The starting design is an antibody Fv modelled against ADP-ribosylation factor-like protein 6 from Naegleria.

Target: MVNILQKLGLRKKKLNLIVCGLENSGKSSIISHLKPSSEKKENVLPTAGYKLEEFSRNGYLCRVFDLSGAGKYRPMWKYFFENLEGIIFVVDVSDTKRLCVARDELLDLVSNKELAGVPVLVCANKIDVDKKKVSLAQIHNILSLDGSNREWKIEGTSAKEGTGIEEAFSWLVNSAATFVSKKKEAQKQILISSVSQTVTHHHGV

Starting design: VH: QVQLQQSGAELMKPGASVKISCKATGYNILRAYMEWVKQRPGHGLEWIGEIAPVFGTTNYNEKFKGKATFTADTSSNTAYMQLSSLTSEDSAVYYCARVDLLERYSMDYWGQGTSVTVSS VL: DIKMTQSPSSMYASLGERVTITCKASQDVSVYVSWFQQKPGKSPKTLIYRADELFDGVPSRFSGSGSGQDYSLTISSLEYEDMGIYYCLQGNSRPWTFGSGTKLEIK

Co-folded model of the target and the binder:
Amino acid sequence: MVNILQKLGLRKKKLNLIVCGLENSGKSSIISHLKPSSEKKENVLPTAGYKLEEFSRNGYLCRVFDLSGAGKYRPMWKYFFENLEGIIFVVDVSDTKRLCVARDELLDLVSNKELAGVPVLVCANKIDVDKKKVSLAQIHNILSLDGSNREWKIEGTSAKEGTGIEEAFSWLVNSAATFVSKKKEAQKQILISSVSQTVTHHHGV
Amino acid sequence: QVQLQQSGAELMKPGASVKISCKATGYNILRAYMEWVKQRPGHGLEWIGEIAPVFGTTNYNEKFKGKATFTADTSSNTAYMQLSSLTSEDSAVYYCARVDLLERYSMDYWGQGTSVTVSS
Amino acid sequence: DIKMTQSPSSMYASLGERVTITCKASQDVSVYVSWFQQKPGKSPKTLIYRADELFDGVPSRFSGSGSGQDYSLTISSLEYEDMGIYYCLQGNSRPWTFGSGTKLEIK
């Protein structure tokens, strides 16, 4: 029932997602594992600073904006934030020297009010390289988005094996769809001019 | 509300250059492409090219390379097209049109057009 | 360059008629086709994007369809205000290319 309704209601439905992270985080390898070979077409138009990838997942057309992690392009990420429904932030957890920089960029990203309530998937990438240096529990603690008032998840991933990527992305697509539904319902309630006794209990309104 | 306001009509001599402005209100030009389109009576619409102000990058239709030059001024939220070495073939109405970065294949808002007339 | 072959070049139709305008691309354009209406003395206005998505504020009598190389714009029941010139545009491959236009007039 739910899958049929989603397919019927969302044949044209799009989800705008960004993928970001520091340079050399393994972001491009994560993206390559997300794209099904049978749906690959030249959807990407060359431009500096980002690439667009389009493919279907969970009954949605996922429009994935792969933002350059190079330092000169990170200040330009904010110009992609209008009307986004999901964020993938890729962190190379084997690069402990840059882990604090990645955390600072992640926290700066989620503090932007245009992204209020937008679900975030943090890919703790290259989790297979050296597990003794930083445990998964420590990674969760360092990259926690507690208090950000959104759905979020940290998933250990290996770009080399594709481990964890499909499940994490499926979670994000579903969370993005829920975010869109809640945003539309909140906008509908405002339009109806509900009185102060109306229960307000969700992330985006 | 998004609005694109173009500069006024231009009467030009052959060989001169003209610079057409397209001032955006209701959004920041760093969040979109600006497209430029030529319309001559009996010739329909022709895509001249585009600028992505956020990156400062341009793409030109090969027919217009060397003829058109795009720039943008983010402080005034204005895009520009310069046409050089004007001939009678350049007499047309020129439009700017917006394409949102996230909805990349859809010209959603158009300027009112700028008429350029090239005469002796 | 992708050629967009638009037909008919002009047509007359009666109020209430169903009108269909077609564009054929010289190669696959992956649904990146938009449709525009231009009234005399006015700039173009967007009707449809991505082949079948209705732009905000466009009457529901307008619809688009197509895939691959073949695309169409349909007006389900022609109204007087629908007179004008209609253009398709492919946005799949640079340079972006327009169809030659269809002039629609009321009998």

Numbering runs sequentially along each chain. Binder residues are marked heavy or light, and all others are the target's. Every structure and outcome here comes from computer prediction, not from a laboratory measurement.

Heavy V54 and F55 rest on a hydrophobic patch that includes target M76, Y79 and F80. The third heavy-chain loop reaches from target L45 to R63 and F65, while the light chain makes salt bridges with target K14 and E54.

## Round 1

Neither light S30 nor light D52 holds a steady target contact. What do light S30D and D52Q do?

Prediction: Together they weaken binding. The variant has no reliable modelled pose, so contacts cannot explain why.

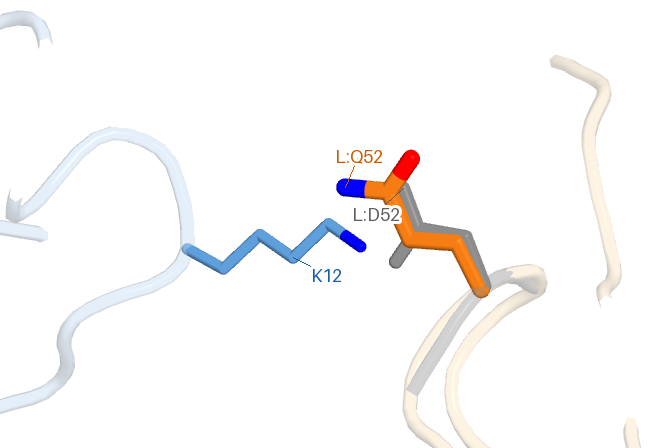
Light D52Q is laid onto the earlier design's pose near target K12, with the old side chain gray, the new one orange and target residues blue. Throughout, dashed lines are the polar contacts of just the one model drawn; only those that persist from model to model count as bonds in the text.

## Round 2

Heavy Y33 hydrogen-bonds to target Y50, heavy T57 grazes T47 and A48, and heavy R104 lies against L45, bonding to its backbone. What follows from heavy Y33I, T57D and R104P?

Prediction: This is a far better predicted binder and becomes the current lead. The pose shifts. Heavy P104 packs on target Y50 and L52, heavy D57 meets T47, and heavy I33 has no steady contact. Heavy L101 gains a backbone hydrogen bond to target Y50. Proline may stiffen the loop while suiting this hydrophobic surface, though no substitution can take sole credit.

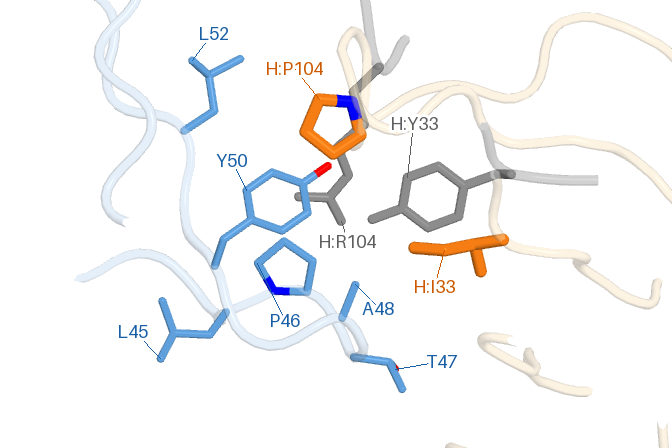
Heavy R104P and Y33I are shown with target L45, T47, Y50 and L52.

## Round 3

Light D28 forms a salt bridge with target K41, and light E53 with K14. How do light D28N and E53R fare?

Prediction: Affinity is expected to decrease. Both bridges disappear, and light R53 sits near target R11 and K14, where like charges probably repel.

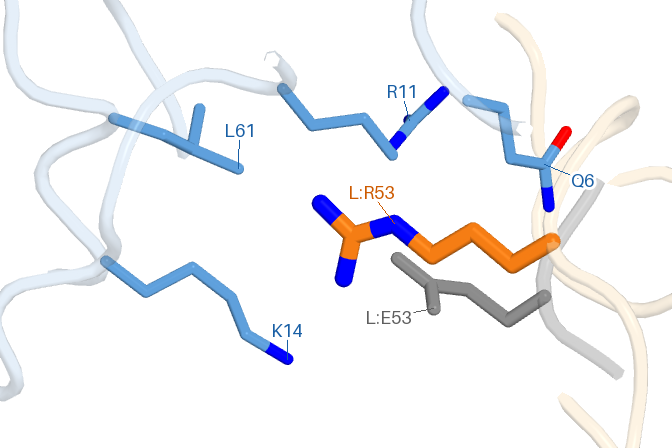
Light E53R is shown with target R11 and K14.

## Round 4

Light N92 only brushes target N43, and light S93 has no stable partner. Do light N92S and S93R matter?

Prediction: The pair is beneficial and is carried forward into the current lead. Light S92 skims target V44, L45 and P46, while light R93 makes no steady contact. Heavy A52 and D57 gain packing on target A48, so the benefit may be indirect.

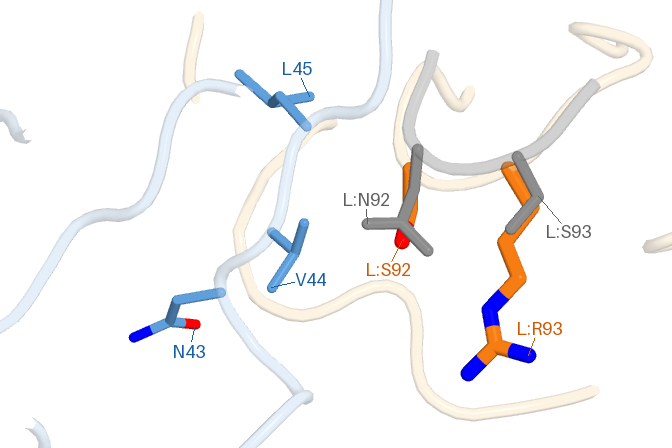
Light N92S and S93R are shown with target N43, V44 and L45.

## Round 5

Heavy D100 grazes target Y50, and light R94 hydrogen-bonds to the backbone of P46. What about heavy D100Y with light R94K?

Prediction: The effect is neutral, so the current lead stays. Heavy Y100 bonds to target E82, while light K94 merely brushes P46. The gain and loss may offset each other.

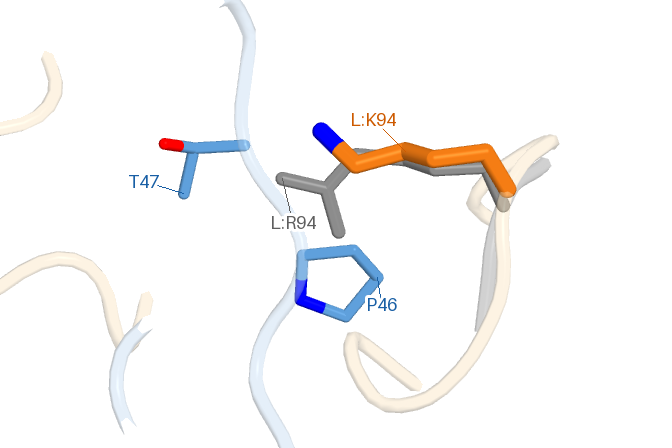
Light R94K is shown with target P46 and T47.

## Round 6

Heavy L102 packs on target F65 and F80, with a backbone hydrogen bond to R63. Light R50 pairs with target E54. What happens with heavy L102V and light R50F?

Prediction: Binding weakens sharply, and both are dropped. Heavy V102 keeps the backbone bond and target F65 but no longer reaches F80. Light F50 cannot form the salt bridge. Either loss could contribute.

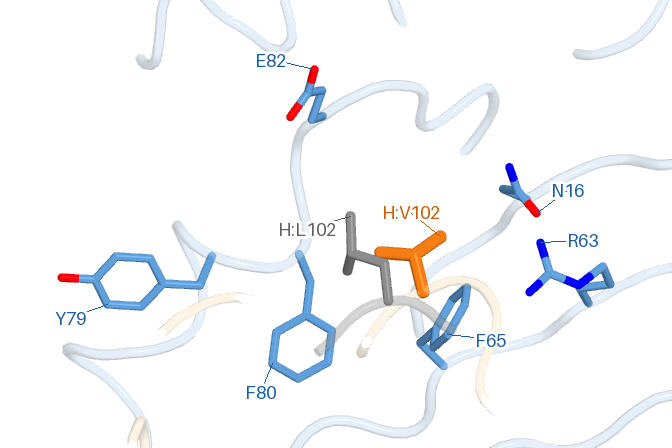
Heavy L102V is shown with target R63, F65 and F80.

## Round 7

Heavy Y105 packs on target L45, L52 and E54 and hydrogen-bonds to E54 and R63, while heavy D100 grazes Y50. Where do heavy D100N and Y105R take the design?

Prediction: They give a poorer binder. Heavy N100 has no steady contact, and heavy R105 packs only on target V44. Tyrosine's combination of ring and hydroxyl probably suits this part-hydrophobic, part-charged site.

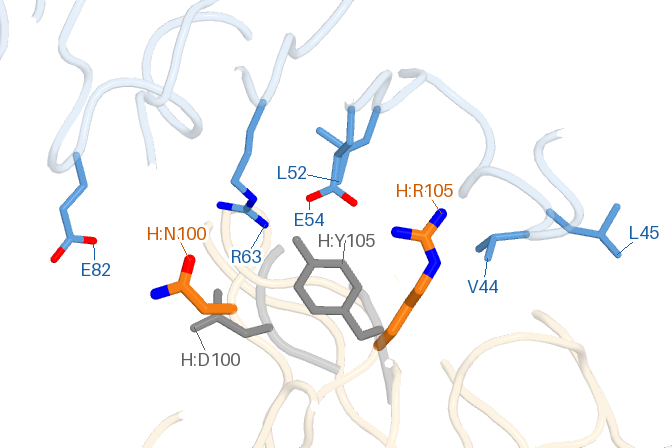
Heavy Y105R and D100N are shown with target V44, L52, E54, R63 and E82.

## Round 8

Heavy A32 has no steady contact. Heavy D57 packs on target A48, G49 and Y73, hydrogen-bonds to Y73 and forms a salt bridge with K72. What comes of heavy A32G and D57N?

Prediction: Affinity is about unchanged, and the current lead stands. Heavy G32 remains out of contact. Heavy N57 keeps target A48 and the Y73 bond, suggesting that the salt bridge is dispensable.

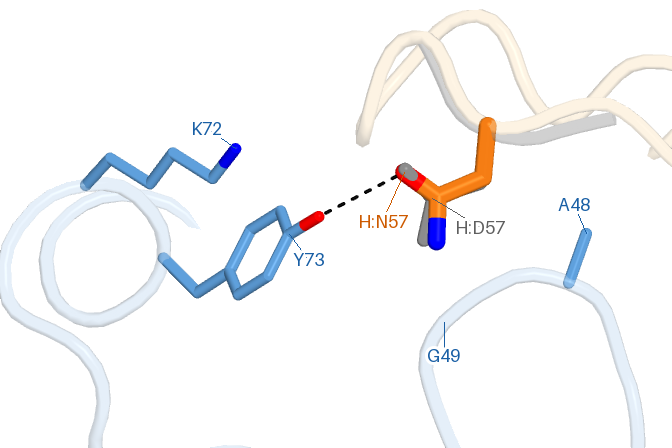
Heavy D57N is shown with target A48, K72 and Y73.

## Round 9

Light Y32 packs on target N43, L45 and E54, also hydrogen-bonding to E54. Heavy D57 and Y105 sit as before. What is the effect of heavy D57K and Y105E with light Y32V?

Prediction: The combination is deleterious and is set aside. Heavy K57 only grazes target T47 and Y73, and light V32 loses contact. Heavy E105 bridges to target R63 but lies near the like-charged E54. Losing both tyrosines' packing is a plausible cause.

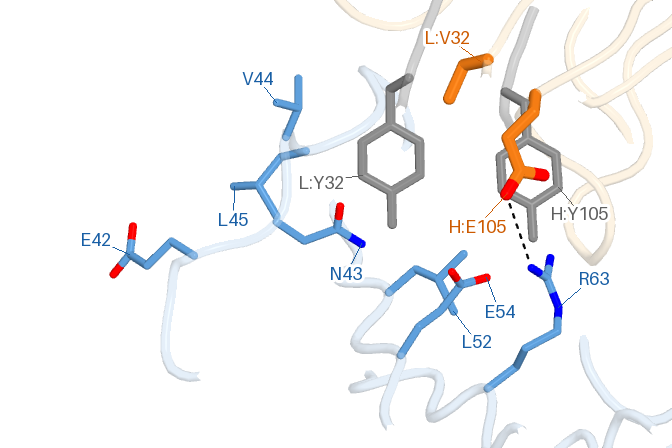
Heavy Y105E and light Y32V are shown with target N43, L45, E54 and R63.

## Round 10

Heavy A52 packs on target A48. Light S30 now hydrogen-bonds to target N43 and the backbone of E42. How do heavy A52Q and light S30D compare?

Prediction: Affinity decreases. Heavy Q52 bonds to the target A48 backbone, but light D30 loses the serine's bonds and just brushes K41. Heavy F55 also loses target F80, perhaps because the larger glutamine displaces its loop.

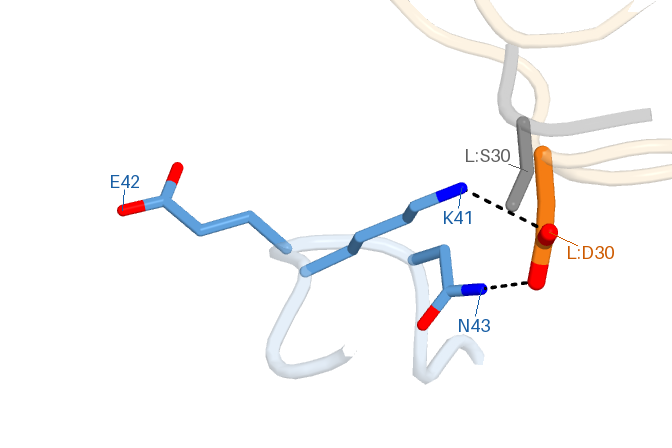
Light S30D is shown with target K41, E42 and N43.

## Round 11

Light Y32 lies against target N43, L45 and E54, and light S92 skims V44 to P46. What do light Y32K and S92D bring?

Prediction: The result is a much poorer binder. Neither new residue holds a contact, and the pose shifts. Lysine might have paired with target E54, but charge apparently cannot replace the ring's packing. The aspartate may share the blame.

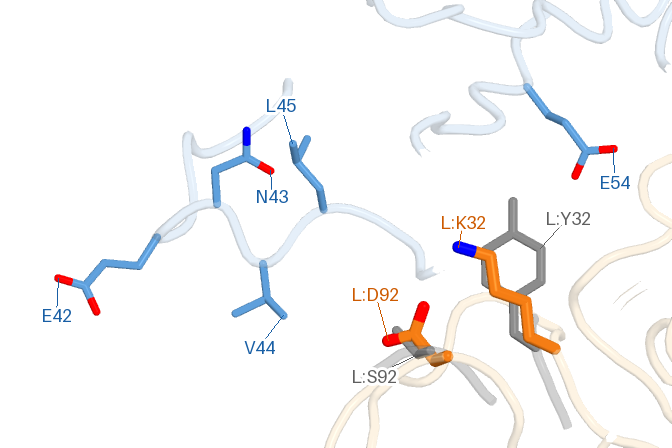
Light Y32K and S92D are shown with target N43, V44, L45 and E54.

## Round 12

Heavy P53 has no steady contact, heavy Y105 spans target L45 to R63, and light R94 bonds to the P46 backbone. What happens with heavy P53S and Y105H plus light R94Y?

Prediction: These weaken binding. Heavy S53 stays out of contact, and light Y94 packs on target V44, L45 and P46. Heavy H105 packs only on target V44, suggesting that a smaller ring cannot stand in for tyrosine.

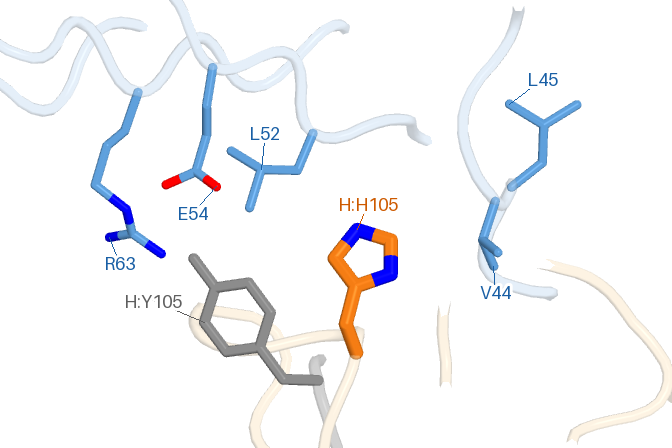
Heavy Y105H is shown with target V44, L52, E54 and R63.

## Round 13

Heavy L102 rests on target F65 and F80, and heavy Y105 on L45, L52 and E54. What about heavy L102I and Y105D?

Prediction: Affinity decreases steeply. The pose shifts, and heavy D105 has no steady contact. Heavy I102 retains leucine's contacts, which points toward the missing tyrosine, although isoleucine's branching could also disturb the loop.

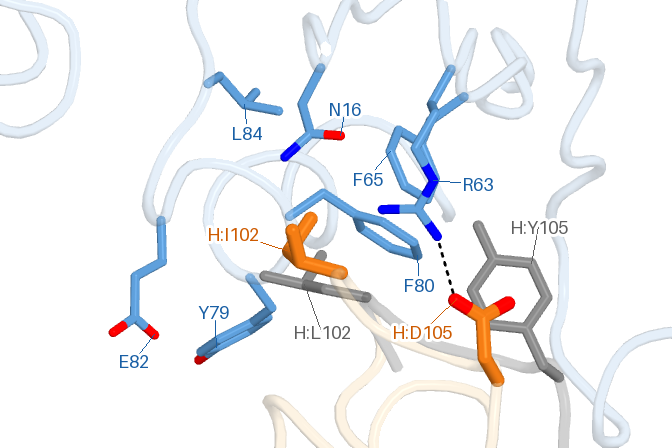
Heavy L102I and Y105D are shown with target R63, F65 and F80.

## Round 14

Heavy F55 packs on target G49, Y73, M76 and F80, and light E53 bridges to R11 and K14. How do heavy F55L and light E53I fare?

Prediction: They are deleterious. In a shifted pose, heavy L55 meets target K72, Y73 and M76 but misses G49 and F80. Light I53 forms neither salt bridge. Lost aromatic packing and lost charge pairing may both count.

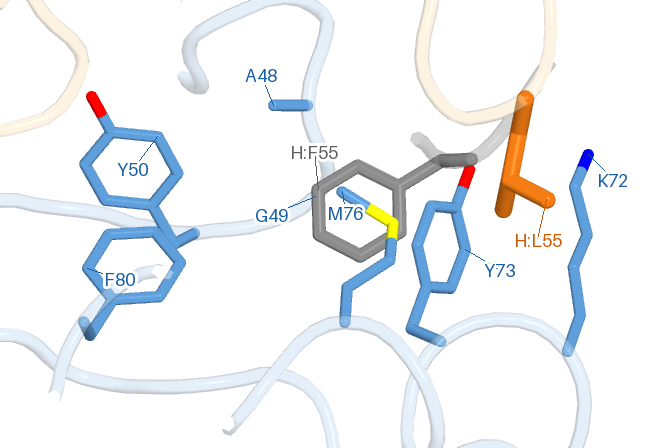
Heavy F55L is shown with target G49, Y73, M76 and F80.

## What the predictions favor

The best design comes from round 4 and carries heavy Y33I, T57D and R104P with light N92S and S93R. It is a far better predicted binder than the start, with a confidently modelled interface.

Final design: VH: QVQLQQSGAELMKPGASVKISCKATGYNILRAIMEWVKQRPGHGLEWIGEIAPVFGDTNYNEKFKGKATFTADTSSNTAYMQLSSLTSEDSAVYYCARVDLLEPYSMDYWGQGTSVTVSS VL: DIKMTQSPSSMYASLGERVTITCKASQDVSVYVSWFQQKPGKSPKTLIYRADELFDGVPSRFSGSGSGQDYSLTISSLEYEDMGIYYCLQGSRRPWTFGSGTKLEIK

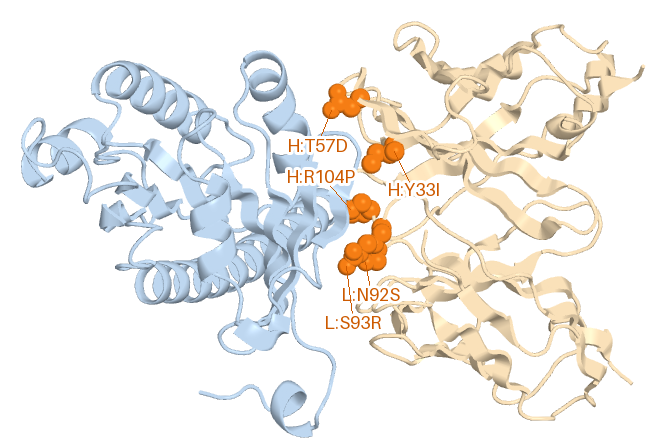
The final complex shows the target in pale blue, the binder in pale orange and side chains that differ from the start as orange spheres.

Because substitutions always came in groups, individual roles remain inferences. The predictions favor hydrophobic cover from target Y50 and L52 across to F65, M76 and F80, supplied by phenylalanine at heavy 55, leucines at heavy 101 and 102, and proline at heavy 104. They favor tyrosines at heavy 105 and light 32, both packing on target L45 and hydrogen-bonding to E54.

Around this core, they favor an acid at light 53 facing target R11 and K14, arginine at light 50 facing E54, and aspartate or asparagine at heavy 57 bonding to Y73. Small residues appear to suit heavy 52 and light 30. The changes to avoid are replacing either tyrosine, shrinking the hydrophobic side chains that reach target F80, and placing like charges together.